Interviewer: The target is a DUF3630 family protein from Dyella, possibly one domain of it.

Its sequence is: MEQFVVRSAVASSDRPTLKFLGDHRAPGFPGVLAILEGRLSGFRTSGSWPAPDDFLWTCSYDGGSFELSDDWGGLFILPLSAAERVLDEVSEALVASGSFERTTEND

Our starting minibinder, 89 residues long, is: SLSKKEKKKILAAIKKAVRKANKEADRKRLSEKEAEKLRAEALRKLFKKYGADALVEAMEDYVKEYRRQARYPKKILNLLKKLREELEQ

The predicted pose of the binder on its target:
């Protein structure tokens, strides 16, 4: 079971995000897009490779829009609209899949 | 100024150091504040090897080339600039 954390704008210097922990490039890492497609109503995506070893999926669904971003920092969900609702519903979808659990960061 | 070959070598070293620090931070579930301390320590070691100006130059060129999706690399560039300023004080 893989883990993620949610960082609110108050707890973060920039903006609210969801960050996946662990090695998201390992062969056994759960398929995040497949999980979200199966659980978020109206889910649509387009992908791009903005840099040699980065990728970005622009995602939308009935509750809002977000990016699934893989870059130097790791794998992130970055809300583009309705941040609180998007983070809540994406978190619920990931947990409901049985493949992920929400955790907290140590101080 | 640095050659393209030297910039690529420095950039690869920055990527490796940052990814290693981030893996350790994830394993320990460190806060972003603590994760930044790990990244900063790793980058300070690279300052000793290549020079702070060289790291900033290589990273600036990378961010300029991949601006659309250079959000995290831009964050690292800002950290490099902050660390360089601290050395000059």
């Amino acid at each position: 079971m893989e883990q993620f954390v949610v960082r609110s704008a108050v707890a973060s210097s920039d903006r609210p995000t969801l960050k996946f922990l662990g090695d998201h490039r390992a062969p056994g890492f759960p398929g995040v897009l497949a999980i979200l497609e199966g659980r978020l109503s109206g889910f649509r995506t387009s992908g791009s490779w903005p840099a040699p070893d980065d990728f970005l999926w622009t995602c939308s669904y009935d509750g809002g829009s977000f990016e699934l971003s893989d870059d130097w920092g790791g794998l992130f969900i970055l809300p583009l609209s309705a941040a609180e609702r998007v983070l809540d519903e994406v978190s619920e979808a990931l947990v409901a899949s049985g493949s992920f659990e929400r955790t907290t960061e140590n101080d | 100024s640095l050659s393209k070959k030297e910039k690529k070598k420095i950039l690869a070293a920055i990527k490796k150091a940052v990814r290693k620090a981030n893996k350790e931070a994830d394993r320990k579930r460190l806060s972003e504040k603590e994760a930044e301390k790990l990244r900063a320590e790793a980058l300070r070691k690279l300052f000793k090897k290549y020079g702070a100006d060289a790291l900033v130059e290589a990273m600036e060129d990378y961010v300029k080339e991949y601006r659309r999706q250079a959000r995290y690399p831009k964050k690292i560039l800002n950290l490099l600039k902050k660390l360089r300023e601290e050395l000059e004080q």

What is the site like?

Designer: It spans strands and loops, with several acidic side chains, some basic ones and a tryptophan. All structures and outcomes here are computed predictions, not experimental measurements.

Interviewer: Start with the binder mutations Asp26→Asn + Gln69→Arg. Tighter, looser or the same?

Designer: Tighter, as predicted, so both carry forward. In helix 1, Asn26 trades a salt bridge with target Lys19 for a hydrogen bond and still touches target Leu21. Loop residue 69 moves from target Pro50 to Trp49. Either mutation could be responsible.

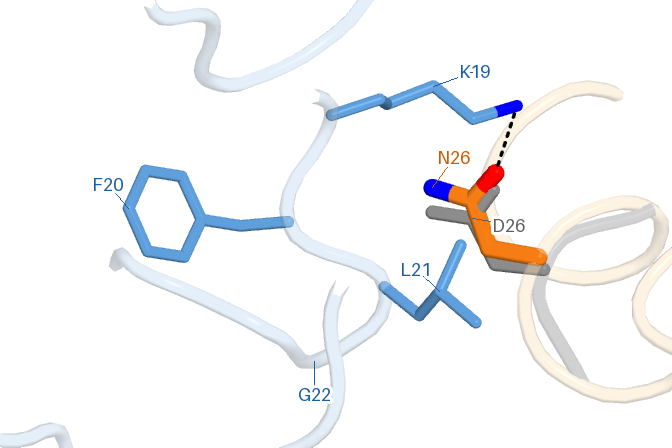
Asp26→Asn near target Lys19 and Leu21, with the old side chain gray, the new orange and target residues blue. In every panel, a dashed line is a polar contact in that particular model; the description keeps to bonds found in a majority of the models.

Interviewer: Asn22→Asp + Arg29→Lys + Tyr66→Trp + Arg69→Glu binds about as well as the best design so far. True or false?

Designer: False; predicted binding is worse. Position 22 loses its hydrogen bond to target Trp72's backbone, perhaps because aspartate cannot donate one. Lys29 makes fewer contacts, and Glu69 leaves target Trp49.

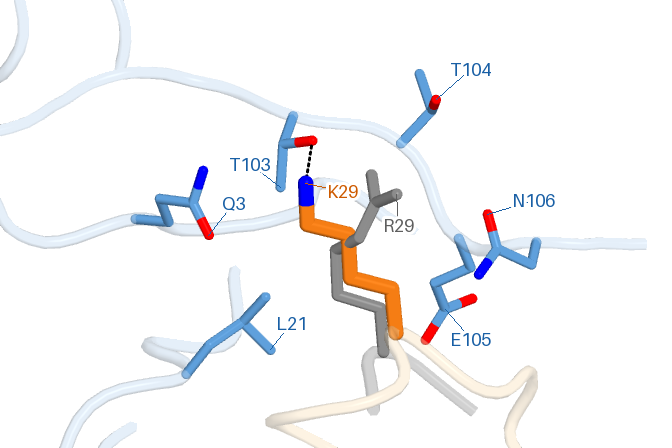
Arg29→Lys beside target Leu21, Thr103 and Asn106.

Interviewer: Does Arg19→Asn + Arg29→Met + Leu30→Phe + Ser31→Val compromise binding?

Designer: Yes, severely in the prediction. No reliable binding arrangement emerges to explain it, though methionine cannot reproduce the side-chain hydrogen bonds from binder Arg29 to target Thr103 and Asn106.

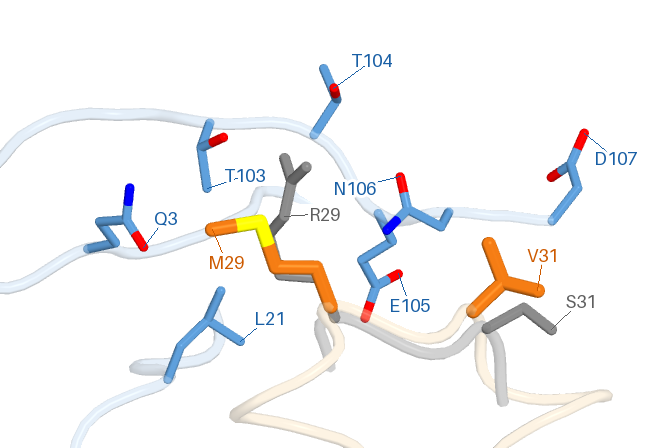
Arg29→Met + Ser31→Val near target Thr103 through Asp107.

Interviewer: Should I prioritize Arg29→Pro + Glu32→Gln + Tyr62→Gly + Arg69→Pro?

Designer: No, expected binding falls sharply. The binder shifts, Pro29 gives up arginine's hydrogen bonds, Gln32 loses the salt bridge to target Arg7, and Gly62 removes a ring that rested against target Trp72.

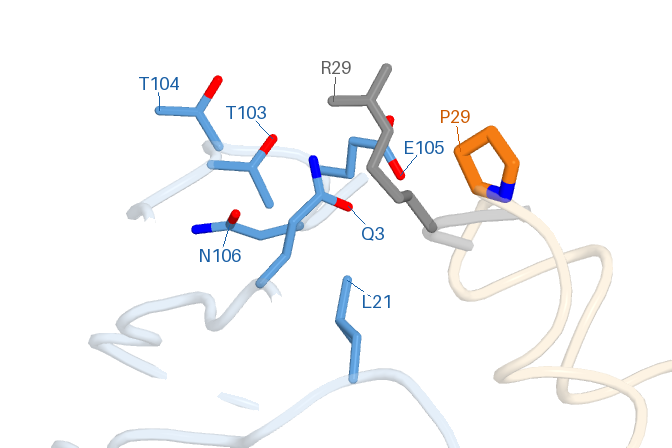
Arg29→Pro beside target Thr103, Glu105 and Asn106.

Interviewer: Your verdict on Ile14→Gln + Arg29→Lys?

Designer: About the same predicted binding, so neither is kept. Gln14 still touches target Trp72, now joined by binder Val18 and Arg19. Lys29 preserves hydrogen bonds to target Thr103 and Asn106's backbone, which may suffice here.

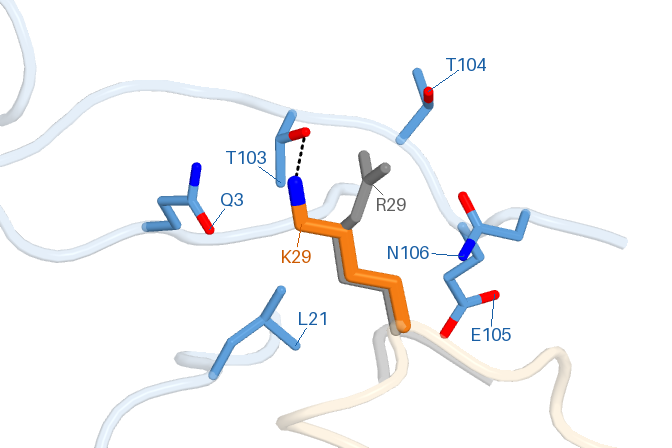
Arg29→Lys with target Leu21, Thr103 and Asn106.

Interviewer: Ile14→Met + Glu32→Ile leaves binding about equal. True?

Designer: False; it is modelled as far weaker. Met14 stays against target Trp72, but Ile32, in helix 2, cannot pair with target Arg7. Binder Lys28 and Arg29 also lose backbone hydrogen bonds to target Asn106, suggesting that this end loosens.

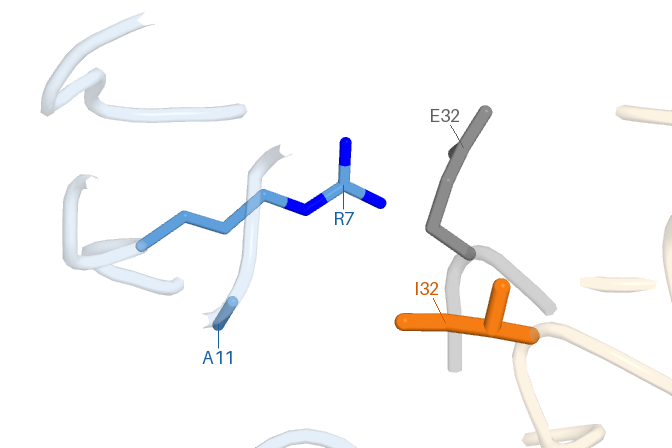
Glu32→Ile near target Arg7 and Ala11.

Interviewer: Does Arg19→Gln + Ala70→Arg + Tyr72→Met + Lys82→Glu hurt binding?

Designer: No, it is a predicted improvement, and this candidate becomes the best design so far. Where alanine made no lasting contact, loop residue Arg70 hydrogen-bonds to the backbone of target Phe55 and Asp70 and lies against Leu56 and Asp71. Arginine's long reach and multiple donors suit backbone oxygens.

Binder Met72 gains a backbone hydrogen bond to target Asp71. Gln19 touches target Trp72, shedding both a like-charge approach to target Arg25 and a salt bridge to Asp54. Glu82 stays off the interface. No single mutation can claim the gain.

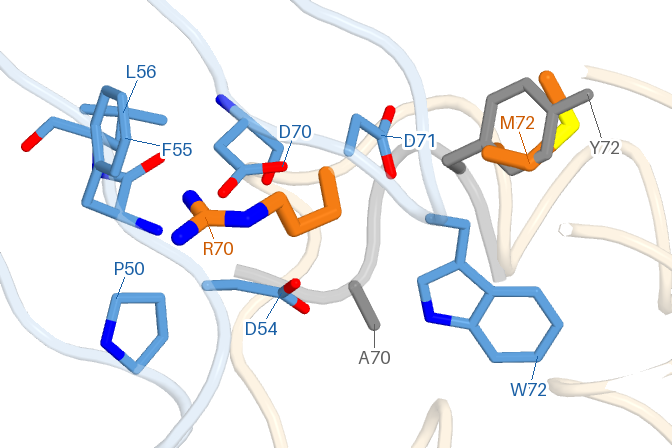
Ala70→Arg + Tyr72→Met near target Phe55, Asp70 and Asp71, with the old binder overlaid on the new pose.

Interviewer: Is Arg29→Lys + Arg71→Ala worth prioritizing?

Designer: No, computed binding falls. Lys29 loses the side-chain hydrogen bond to target Asn106, and Ala71 no longer reaches target Leu78. Removing a positive charge near target Arg15 apparently doesn't compensate.

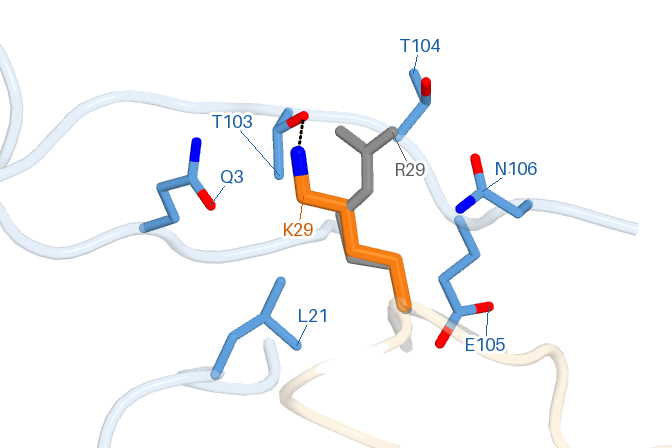
Arg29→Lys facing target Thr103 and Asn106.

Interviewer: Gln19→Arg + Arg29→Lys: tighter, looser or unchanged?

Designer: Looser, by prediction. Arg19 gains salt bridges to target Asp53 and Asp54, while Lys29 loses side-chain hydrogen bonds to target Thr103 and Asn106. Extra charge pairs don't guarantee a net gain.

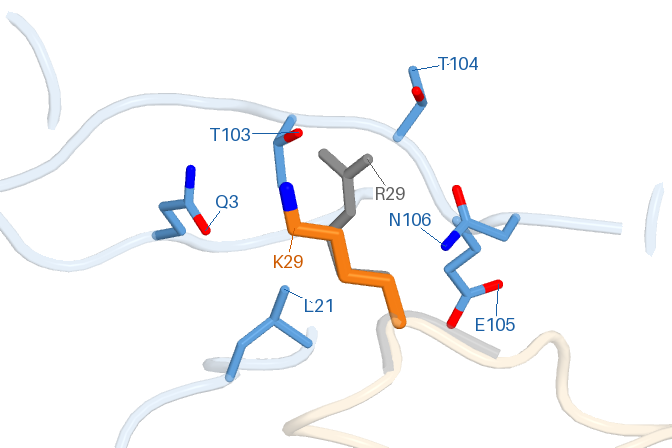
Arg29→Lys alongside target Leu21 and Asn106.

Interviewer: Lys20→Glu + Glu34→Lys + Arg70→Tyr + Pro73→Gln matches the best design so far. True or false?

Designer: False; it is expected to bind worse. Tyr70 rests on target Ala51 and Asp54 without arginine's bonds to the target backbone. That may outweigh new hydrogen bonds from Lys34 to target Asp107 and Gln73 to target Asp54.

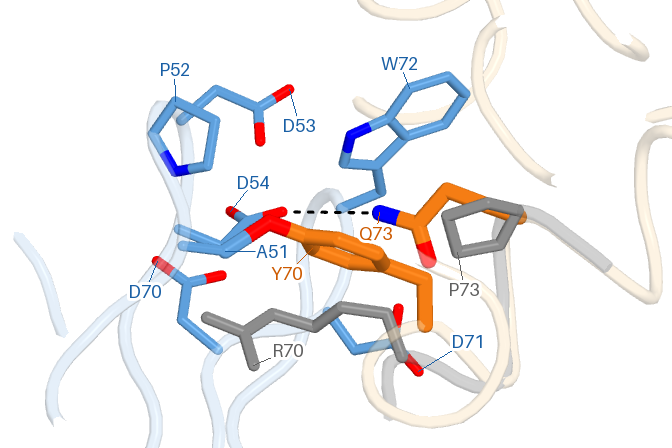
Arg70→Tyr + Pro73→Gln near target Ala51, Asp54 and Trp72.

Interviewer: Does Lys15→Ile + Asn26→Thr + Ser31→Asp + Tyr62→Phe weaken binding?

Designer: Yes, the predicted loss is large. Thr26 and Phe62 keep their predecessors' contacts, but Ile15 forfeits salt bridges to target Asp53 and Asp54. Binder Leu11 and Ile14 also leave target Trp72, so the lysine may help seat helix 1.

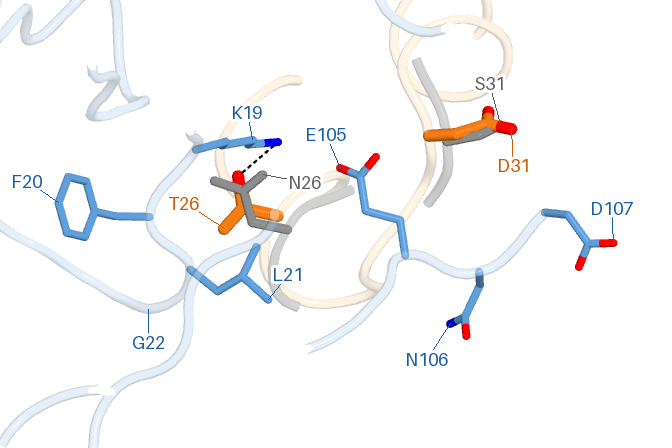
Asn26→Thr + Ser31→Asp near target Lys19, Leu21 and Asn106.

Interviewer: Would you prioritize Ile14→Arg + Arg29→Tyr + Pro73→Leu + Ile76→Leu?

Designer: No, modelled binding drops steeply. Binder Ile14, Pro73 and Ile76 all bordered target Trp72, but this candidate cannot be placed reliably, so the cause is uncertain.

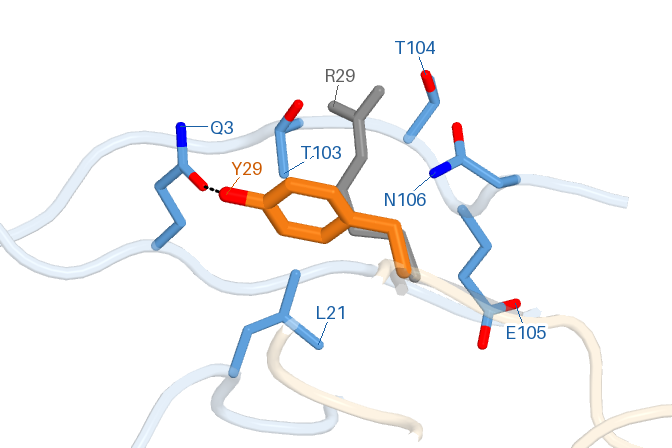
Arg29→Tyr with target Leu21, Thr103 and Asn106.

Interviewer: What's the verdict on Gln19→Arg + Asn26→Asp + Arg29→Gly + Arg70→Ala?

Designer: Far looser in the prediction. Gly29 retains only its backbone bond to target Asn106, and Ala70 merely grazes target Asp71. Salt bridges from Arg19 to target Asp54 and Asp26 to target Lys19 seem poor compensation.

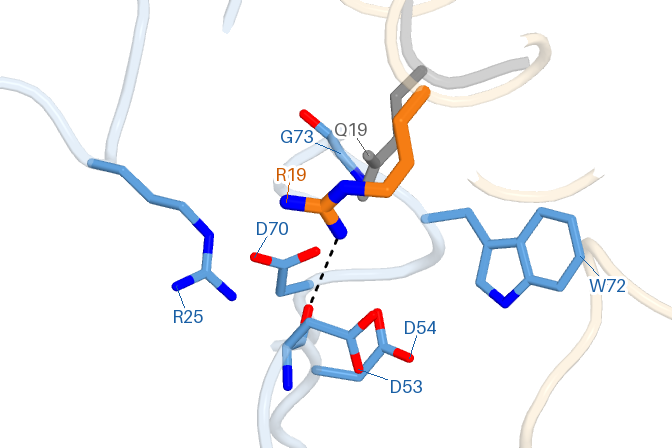
Gln19→Arg among target Arg25, Asp53, Asp54 and Trp72.

Interviewer: Suppose I claim Asn26→Asp + Arg29→Gly + Arg70→Ala + Pro73→Ile changes little.

Designer: False; computed binding is much worse. The same two arginine side chains disappear, a plausible cause, but the placement is too uncertain to read new contacts.

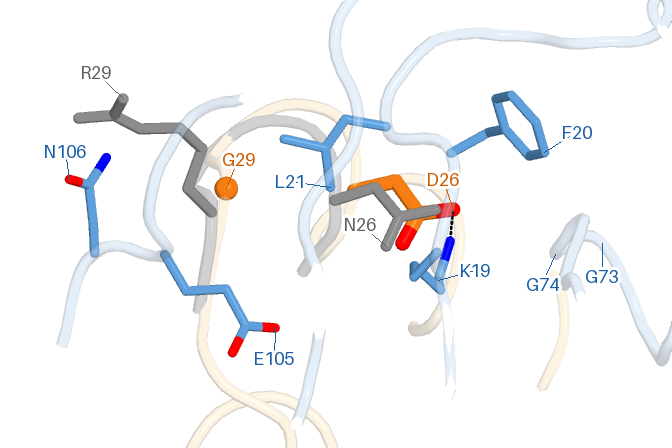
Arg29→Gly + Asn26→Asp with target Lys19, Leu21 and Asn106.

Interviewer: Is binding compromised by Ile14→Met + Asn26→Tyr + Glu32→Asp + Tyr66→Met?

Designer: Yes, heavily, as modelled. Tyr26 touches more residues but loses the hydrogen bond to target Lys19. Its bulk may disturb binder Lys28 and Arg29, which lose bonds to target Asn106. Met14 only brushes target Trp72, and Met66 leaves target Ala51.

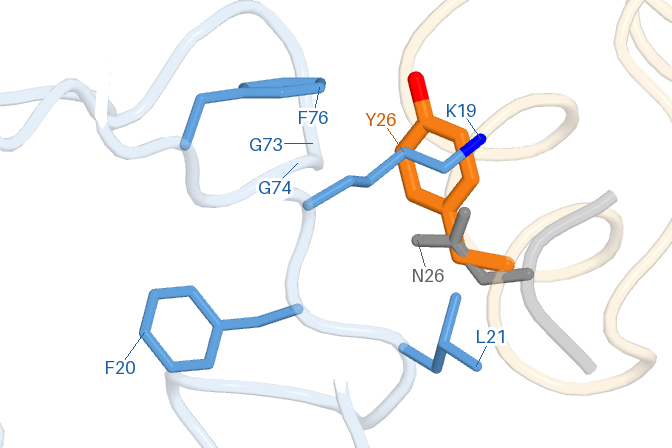
Asn26→Tyr against target Lys19, Leu21 and Phe76.

Interviewer: Should Ile14→Trp + Lys15→Glu + Glu32→Gln + Tyr62→Ile be a priority?

Designer: No, predicted binding plunges. Without a dependable structure, I can only infer that Glu15 repels target Asp53 and Asp54, while Gln32 sacrifices charge pairing with target Arg7.

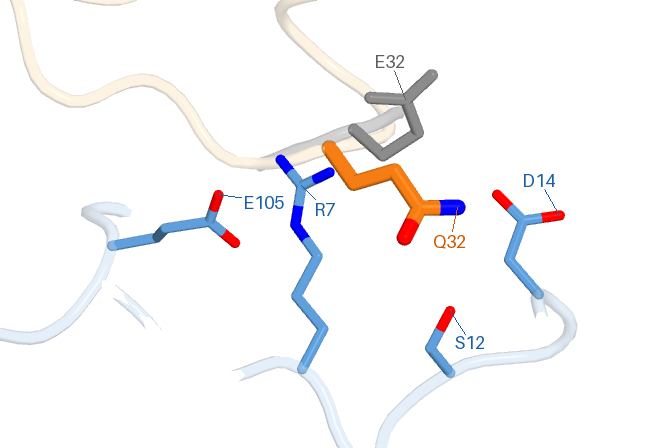
Glu32→Gln near target Arg7 and Asp14, with the candidate overlaid on the earlier design's pose.

Interviewer: Tighter, looser or the same with Arg29→Lys + Met72→Tyr?

Designer: Looser, the model predicts. Lys29 gains a hydrogen bond to target Gln3 but loses the side-chain bond to Asn106. Binder Tyr72 adds contact with target Phe76, while binder Asn22 loses its bond to target Trp72. Either loss could matter.

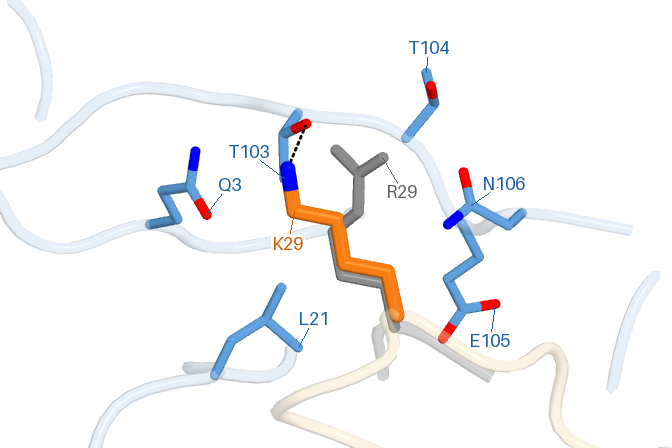
Arg29→Lys near target Gln3, Thr103 and Asn106.

Interviewer: True or false: Asn26→Asp + Arg29→Lys + Met72→Tyr + Pro73→Arg equals the best design so far?

Designer: False; expected binding is far weaker. Arg73 pairs with target Asp54 but abandons Trp72, as do binder Gln19 and Ile76. Binder positions 71 and 72 lose backbone bonds to target Asp71, suggesting that proline helps position helix 4.

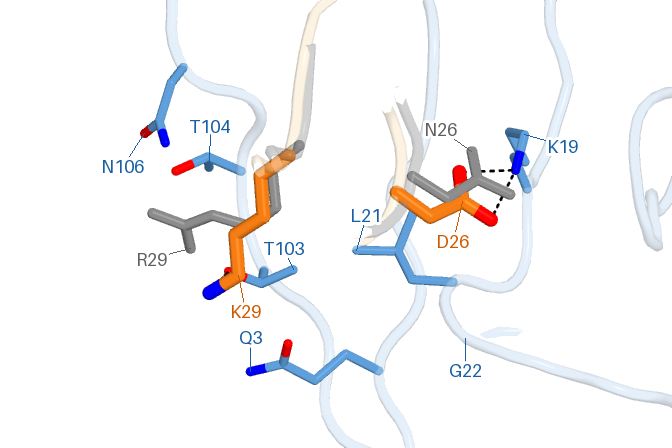
Arg29→Lys + Asn26→Asp near target Gln3, Lys19 and Thr103.

Interviewer: Does Gln19→Arg + Glu32→Lys + Tyr66→Phe + Arg70→Asn compromise binding?

Designer: Yes, predicted binding declines. Lys32 switches its salt bridge from target Arg7 to Asp14. The shorter Asn70 bonds to target Ser69 and Asp70 but misses Phe55 and Leu56. Added contacts from Arg19 and Phe66 apparently don't offset this.

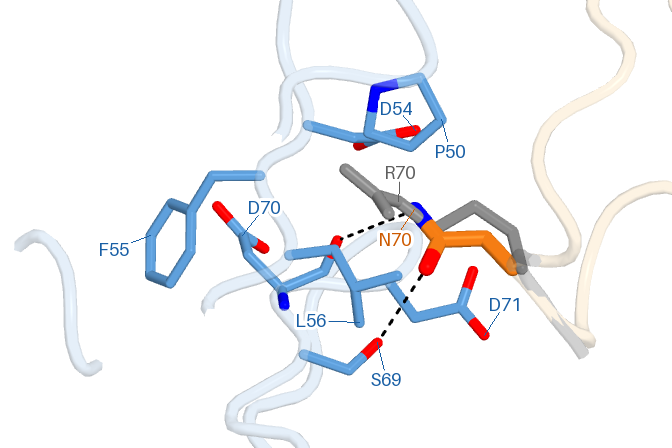
Arg70→Asn among target Phe55, Leu56, Ser69 and Asp70.

Interviewer: Which design is best overall?

Designer: The one carrying Arg19→Gln + Asp26→Asn + Gln69→Arg + Ala70→Arg + Tyr72→Met + Lys82→Glu. It is predicted to bind far better than the start, with a confidently modelled interface.

Its sequence is: SLSKKEKKKILAAIKKAVQKANKEANRKRLSEKEAEKLRAEALRKLFKKYGADALVEAMEDYVKEYRRRRRMPKKILNLLKELREELEQ

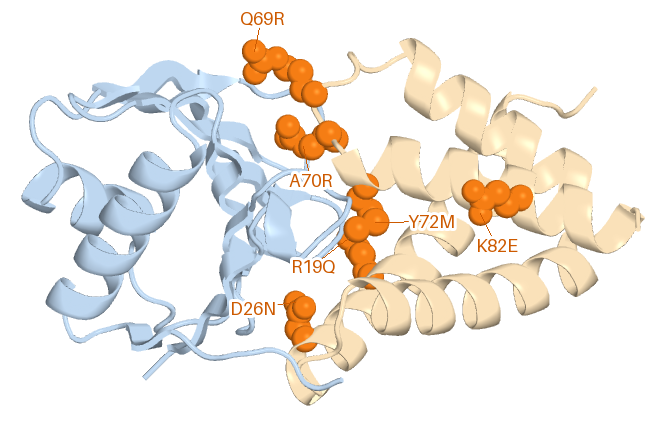
The final complex, with the target pale blue, the binder pale orange and side chains differing from the start as orange spheres.

Interviewer: What does this target want from a binder?

Designer: The predictions favor a largely nonpolar pocket around target Trp72, including binder Leu11, Ile14, Val18, Met59, Tyr62, Met72, Pro73 and Ile76, with Gln19 alongside and Asn22 bonding to the tryptophan's backbone. They favor matching charges: Lys15 for target Asp53 and Asp54, Glu32 for target Arg7, and Arg69 for target Glu67. They also favor hydrogen bonds from Asn26 to target Lys19, Arg29 to target Thr103 and Asn106, and Arg70 to the backbone of target Phe55 and Asp70.

They disfavor replacing binder Pro73 or Arg70, or removing the charges at 15 and 32. Lysine at 29 breaks even in one candidate and otherwise accompanies predicted losses. Because the mutations always come in groups, each preference remains an inference.